# A nanobody against a DUF736 domain-containing protein

The target is a DUF736 domain-containing protein.

Target sequence: MANQPIYKADIQIPADVFKEAKEAGPNDKGLYTITASFWNNDRRQNERQPNYTGQVQVKGKRDGAKGYCSMWDNSGGTPAAVGASSASSEVPF

Starting nanobody, numbered sequentially along the chain: DVQLVESGGGLVNPGGSLRLSCAASGRTSSIFATGWFRQAPGKEREFVVAILYQGITFDAVSLEGRFTISRDNAKNTVYLQINSLRPEDTAVYYCASSKSNDFPGIEDPSGYDYWGQGTLVTVSS

Here is the predicted structure of the unmutated complex.
């Protein structure tokens, strides 16, 4: 397997989400939990746009503050490598 | 290219409500997100609310849920409902949209490609 990550996510945590996490306090192990939820980006038109977009919240805070998140899938970034028939005699566009 | 036109601003009493409209025209199928920002005199532009094309909404928590975004796809129009108006809500309200490119931040004005001219909301004291 490649030594590189196959998914990368940007997670934006607004100050209000941190404030809510602090008010809820850590769990018994001293940990804070932020939940990230992702949906398909069905309007993705180019490789710069994320494959998934969504929201982050303090775990269990359904109506609380939300941050924005996005994720790219780099695992299948090589399009049909077998179909990359540039080795064929066909003229590329 | 997308053109955005805000409407619905005006003078309103404290405690009142107001609905702003943002009508989009042009290549509206390229819109990834639409947001509302506001700018009071002498202050920086401030994020209010946004909606992604999937329907996910974001709001500035400091505004205490008084600002609600909604959308009518048939009219290519996004609405901002402002309730329990306060004098500190006096500002020019701007509609903005991002195209379907890389969109790094919902609250960051630099992520928005198209802006309306703004509509003034004045809350009397």
């Amino acid at each position: 397997m490649a030594n590189q990550p196959i998914y990368k996510a940007d997670i934006q945590i607004p100050a209000d989400v941190f404030k809510e996490a602090k008010e809820a306090g850590p769990n018994d192990k001293g940990l804070y939990t932020i939940t990230a939820s992702f949906w398909n980006n069905d309007r993705r038109q180019n490789e710069r746009q994320p494959n998934y977009t969504g929201q982050v919240q303090v775990k269990g805070k359904r109506d609380g503050a939300k941050g924005y998140c996005s994720m790219w899938d780099n695992s299948g970034g090589t399009p049909a490598a077998v179909g990359a028939s540039s080795a064929s005699s066909e003229v590329p566009f | 290219d997308v053109q955005l036109v805000e409407s619905g601003g005006g003078l309103v009493n404290p405690g009142g409500s107001l609905r702003l409209s943002c009508a989009a025209s042009g290549r509206t199928s390229s819109i990834f997100a639409t947001g509302w920002f506001r700018q009071a005199p002498g202050k920086e532009r401030e994020f209010v609310v946004a909606i992604l094309y999937q329907g996910i909404t974001f709001d500035a928590v400091s505004l205490e849920g008084r600002f609600t975004i909604s959308r009518d796809n048939a009219k290519n129009t996004v609405y901002l409902q402002i309730n329990s108006l306060r004098p500190e809500d006096t500002a020019v309200y701007y509609c903005a949209s991002s195209k379907s490119n890389d969109f790094p931040g919902i609250e960051d004005p630099s992520g928005y490609d198209y802006w309306g001219q703004g509509t003034l909301v004045t809350v009397s004291s």

Nothing here rests on binding measurements; every structure and effect is a prediction.

## CDR2 and the target's N41–R43 loop

S29A+Y53F+G105K makes predicted binding weaker, so the starting design remains the baseline. Binder Y53 hydrogen-bonds to target N41 and the backbone of D42 and R43, and packs against R43, while binder S29 and G105 only graze the target. Phenylalanine lacks tyrosine's hydroxyl, but the variant has no reliable pose, and the loss cannot be assigned to any one mutation.

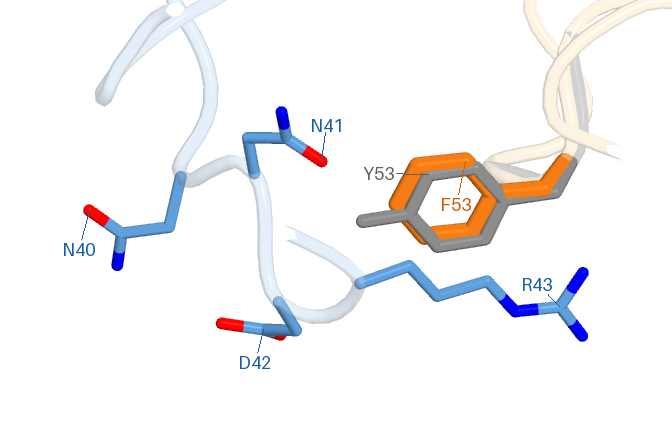
Y53F, laid onto the baseline pose, beside target N40 to R43, with the old side chain gray, the new one orange and the target's residues blue. Only one of the repeated predictions is pictured each time, with dashes for its possible hydrogen bonds; a bond that most other predictions lack is treated as absent in the text.

What Y53W+N101G+P104Y produces is essentially unaltered predicted binding, and the baseline stands. Binder W53 keeps the hydrogen bond to target N41 and trades those to the loop's backbone for broader packing. In CDR3, G101 bonds through its backbone to target Y68, and Y104 preserves a backbone bond to target Q12. Gains and losses may simply cancel.

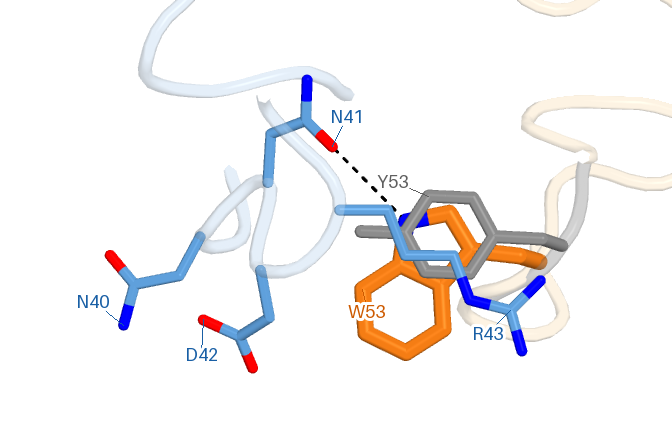
Y53W beside target N40, N41, D42 and R43.

## CDR3 near target Q12, Q49 and Y68

The I106S variant is predicted to perform worse than the baseline and is set aside. Binder I106 only brushes target Q12 and Y68, yet with serine no dependable pose emerges. So light a contact hardly explains this, although the hydrophobic side chain may help support the loop.

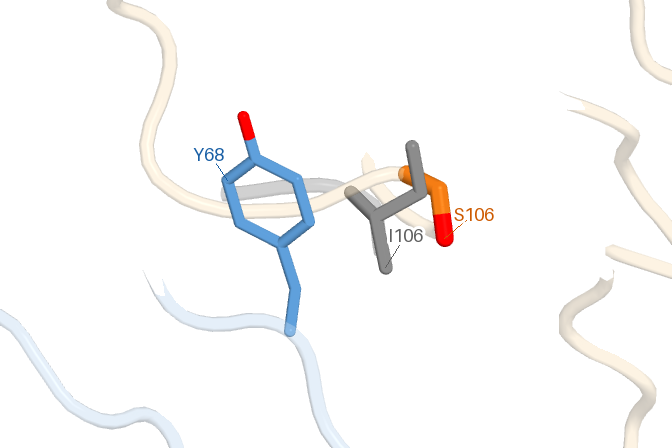
I106S near target Y68.

N101L makes the nanobody a poorer binder in the prediction and is also dropped. Binder N101 makes only glancing contact with target Q49, and the leucine variant cannot be placed with confidence. Since glycine was tolerated here alongside other mutations, leucine's hydrophobic bulk is a likelier problem than the missing amide.

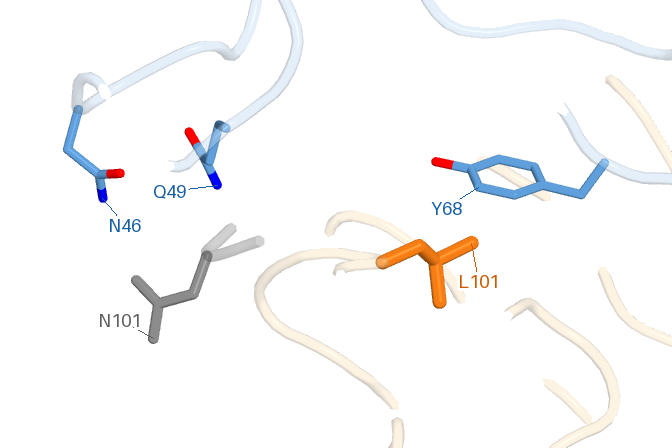
N101L, laid onto the baseline pose, near target N46, Q49 and Y68.

## CDR2 along the target's strands

The L52K+F58S+S100Q variant is expected to bind worse and is not kept. In the baseline, binder L52 rests on target Y68, F58 lies across target Q55, K66, G67 and Y68, and S100 just reaches target Q49. Swapping the hydrophobic pair for a charge and a small polar group plausibly strips the cover from Y68, though the variant yields no clear pose to show it.

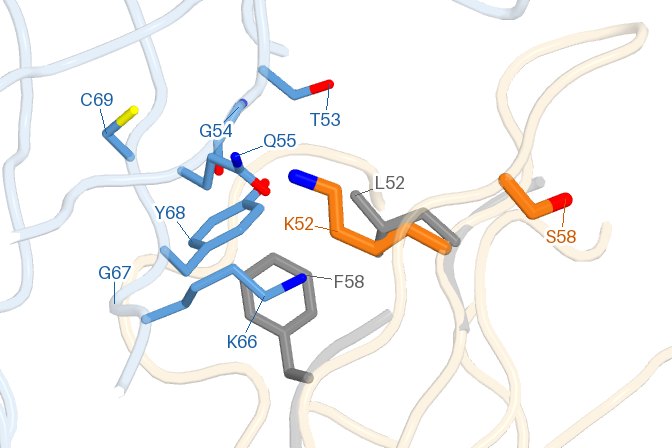
F58S and L52K, laid onto the baseline pose, by target T53 to Q55 and K66 to C69.

With L52D alone, the nanobody is predicted to bind less strongly, and the baseline is unchanged. Leucine's packing on target Y68 gives way to an uncertain pose. A carboxylate is costly to strip of water and gains little against an aromatic face, which suggests that binder position 52 needs a nonpolar side chain.

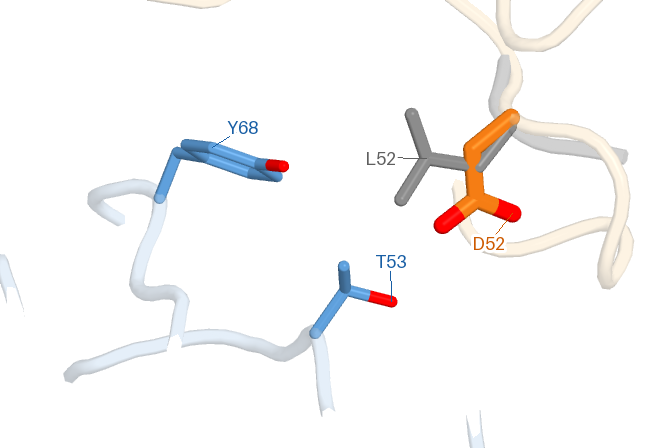
L52D, laid onto the baseline pose, beside target T53 and Y68.

F58I makes computed binding weaker and is discarded. Isoleucine is still hydrophobic, but no convincing pose results. Shape probably matters: a flat ring can spread over target Q55 and K66 to Y68, including the stretch left open by glycine G67, as a branched chain cannot.

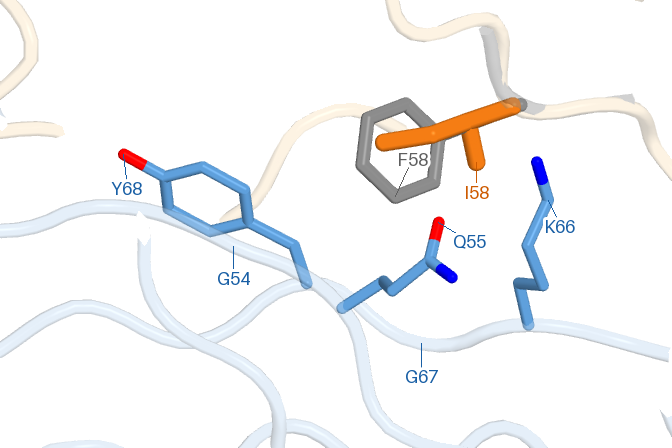
F58I, laid onto the baseline pose, over target G54, Q55, K66, G67 and Y68.

Y53M+Q54N+K99T produces tighter predicted binding and becomes the baseline. Binder M53 gives up tyrosine's hydrogen bonds and packs on target N41, R43 and Q49. The shorter N54 retains glutamine's bond to target T53, adds one to the backbone of target N40 and packs on N41. Binder position 99 has no steady contact before or after.

The pose also shifts. Binder F32 reaches target P50, and the backbone of binder T57 switches from target K66 to Q55. Binder I31 loses its bond to target R43, and V61 leaves target D16. The gain belongs to the mutations jointly, but it shows that tyrosine's hydroxyl is dispensable in this arrangement.

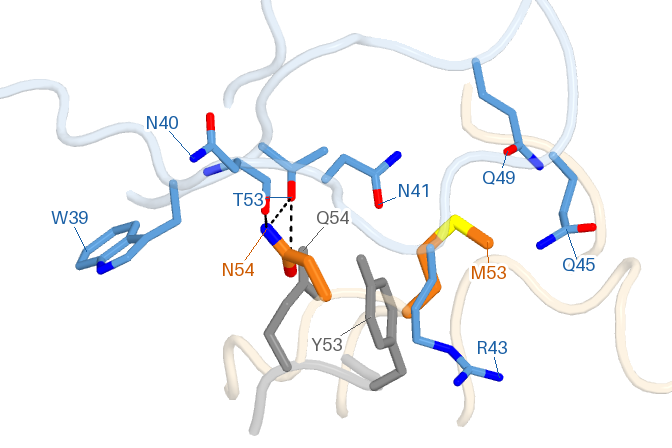
Y53M and Q54N among target W39, N40, N41, R43, Q45, Q49 and T53.

## Around target Y68

The F32M+T57K+F103L variant performs far worse than the baseline in the prediction and goes no further. Binder F32 packs on target P50, T53 and Y68, while F103 lies against Y68 and bonds through its backbone to target Q12. Removing both rings may undo this packing, and lysine may disturb the backbone bond from binder position 57 to target Q55. Without a trustworthy pose, these possibilities stay open.

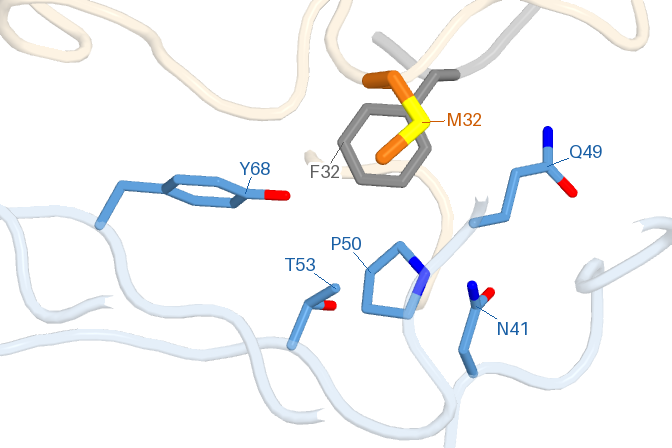
F32M near target N41, Q49, P50, T53 and Y68.

D102M makes the nanobody a better predicted binder and is carried forward. Aspartate has no lasting contact, whereas methionine packs on target Y68; its flexible, sulfur-containing chain is well suited to an aromatic ring. The neighbors adjust: binder S30 and T99 gain backbone bonds to target Q49, and L52 gains packing on target T53. Binder F58 leaves target K66, and F103 loses both its bond to Q12 and its packing on Y68, where methionine appears to take over.

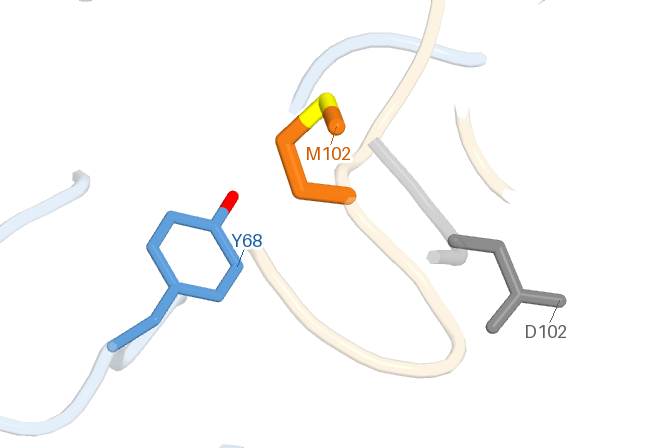
D102M against target Y68.

## Contacts with target W39 and Q12

The R27N+I56L+F103N variant is expected to bind about as well as the baseline and is not adopted. Binder L56 keeps isoleucine's packing on target W39 and Q55 and also touches G54, as befits a conservative exchange. Binder N103 forms a backbone bond to target Q12, which F103 only skims. Position 27 makes no steady contact either way.

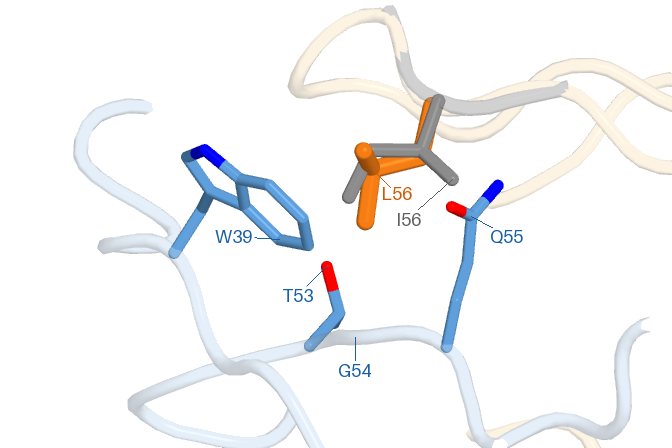
I56L beside target W39, T53, G54 and Q55.

With F103N alone, the nanobody is predicted to bind far less strongly, so the baseline stays. This time binder N103 has no steady contact, and the bond to target Q12 does not form. Losing phenylalanine's faint touch does not account for so large a drop; the effect evidently depends on the accompanying mutations.

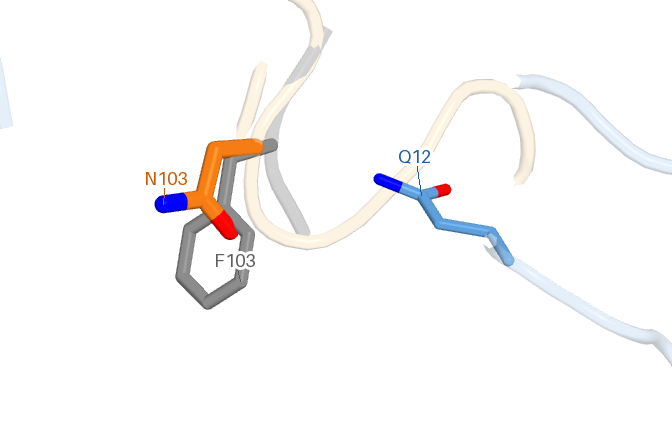
F103N near target Q12.

## The target's R43–P50 loop

M53W+M102D+P104Y makes predicted binding much weaker, with no credible pose, and is left behind. It replaces binder M53, which packs on target R43 and Q49, removes M102 from target Y68, and enlarges P104, which grazes target Q12. W53 and Y104 were tolerated in the earlier setting, so the return to aspartate is a reasonable suspect, although tryptophan might also fit the shifted pose poorly.

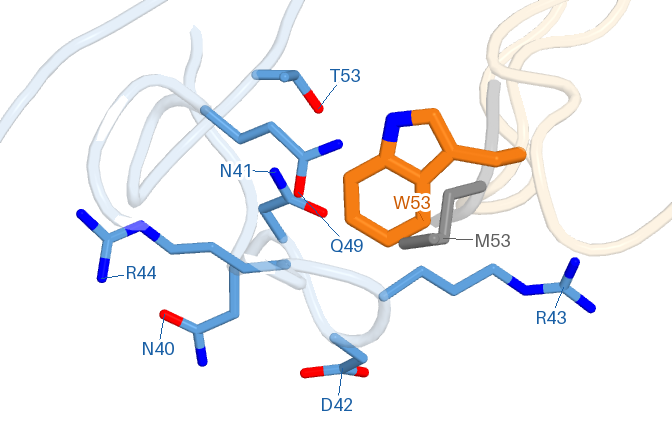
M53W among target N40 to R44, Q49 and T53.

F32W+T57S+N101G produces far weaker computed binding and is not retained. Binder N101 is by now deeply engaged: it pairs backbone to backbone with target R48, packs on P50, Y68 and W72, and hydrogen-bonds to Y68 and S70. Glycine, tolerated when this position was peripheral, would now forfeit those side-chain contacts. Tryptophan may also crowd the site of binder F32, among target Q49, P50, T53 and Y68, while T57S alters a residue that bonds to target Q55. The pose is too uncertain to separate these effects.

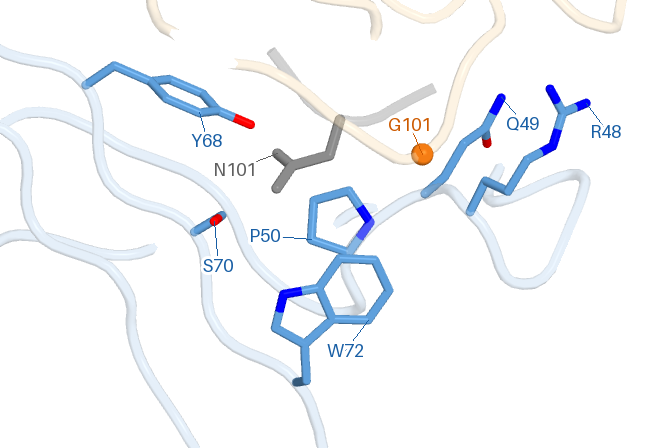
N101G, laid onto the baseline pose, among target R48, Q49, P50, Y68, S70 and W72.

## CDR3 between target Q12 and R48

The R27N+F103N+P104A variant is predicted to perform better than the baseline and replaces it. Binder N103 again forms the backbone bond to target Q12, A104 gives up proline's slight touch on Q12, and N27 has no steady contact. Removing proline may free the loop to present its backbone, but the bond also appeared earlier with proline in place. R27N accompanies F103N both times, so no single mutation can take the credit.

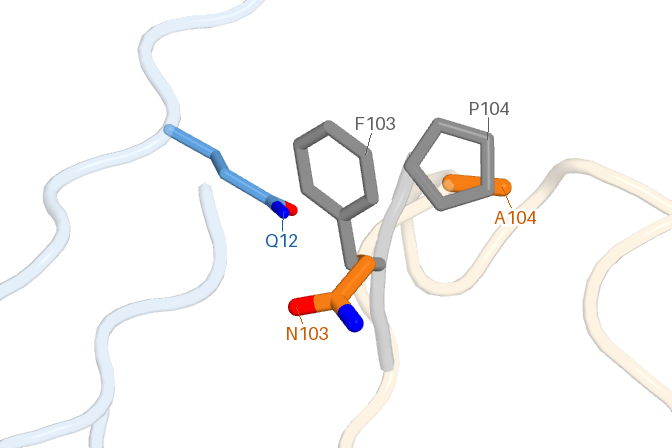
F103N and P104A near target Q12.

M102D+E107R+Y112M makes the nanobody a far poorer predicted binder and is dropped. Binder M102 packs on target Y68 and now also bonds through its backbone to Q12, whereas E107 and Y112 have no steady target contact. The variant has no well-defined pose. Losing methionine is the most direct explanation, though the other mutations could affect the loop's shape.

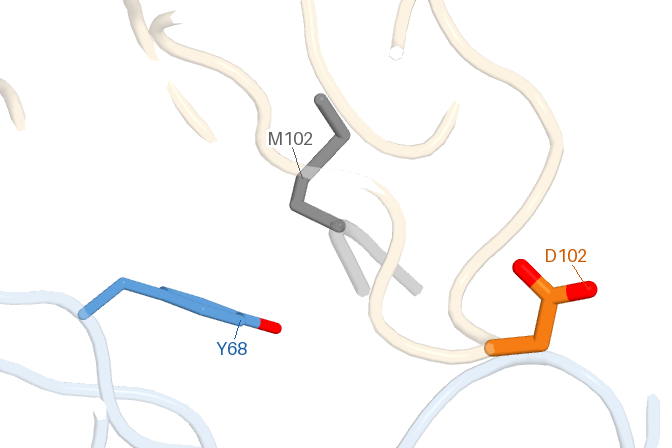
M102D, laid onto the baseline pose, beside target Y68.

The variant with M102D alone is expected to bind far worse, and the baseline holds. Binder D102 forms a salt bridge with target R48, but the packing on Y68 and the backbone bond to Q12 are gone. An ion pair with a loop arginine, probably competing with water, seems a poor substitute. This mirrors the predicted gain from D102M.

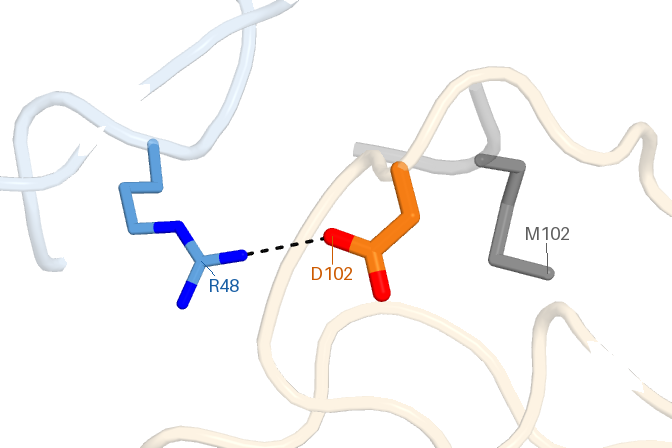
M102D beside target R48, with the baseline binder laid onto the new pose.

## What the target wants

The best design carries R27N+Y53M+Q54N+K99T+D102M+F103N+P104A. It is predicted to bind far better than the starting nanobody, with moderate confidence in the modelled interface.

Final sequence: DVQLVESGGGLVNPGGSLRLSCAASGNTSSIFATGWFRQAPGKEREFVVAILMNGITFDAVSLEGRFTISRDNAKNTVYLQINSLRPEDTAVYYCASSTSNMNAGIEDPSGYDYWGQGTLVTVSS

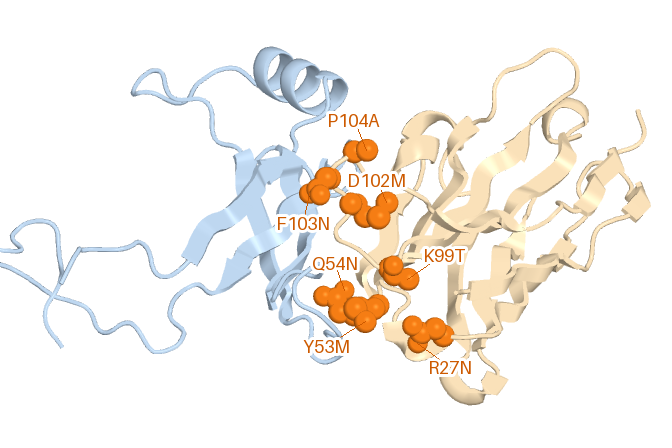
The final complex, with the target pale blue, the binder pale orange and the side chains that differ from the start as orange spheres.

Above all, the predictions favor close packing around target Y68, supplied by binder F32, L52, F58, N101, M102 and I106. Single mutations support methionine at 102, a flat aromatic ring at 58 and hydrophobic side chains at 52 and 106. The case for phenylalanine at 32 rests on its contacts and on combined mutations.

Around this center, the modelled interface uses small amides at binder positions 54 and 101, the first bonding to target N40 and T53, the second to R48 and Y68. Binder M53 lies against target R43 and Q49, and isoleucine or leucine at 56 covers target W39. Backbone bonds link binder S30 and T99 to target Q49, T57 to Q55, and M102 and N103 to Q12, so loop shape probably matters too. Binder R71 remains close to target R43, a possible repulsion left untested.

The predictions argue against aspartate at binder positions 52 and 102, even where it gains a salt bridge, and against leucine at 101, isoleucine at 58 and serine at 106. They favor asparagine at 103 only together with R27N+P104A.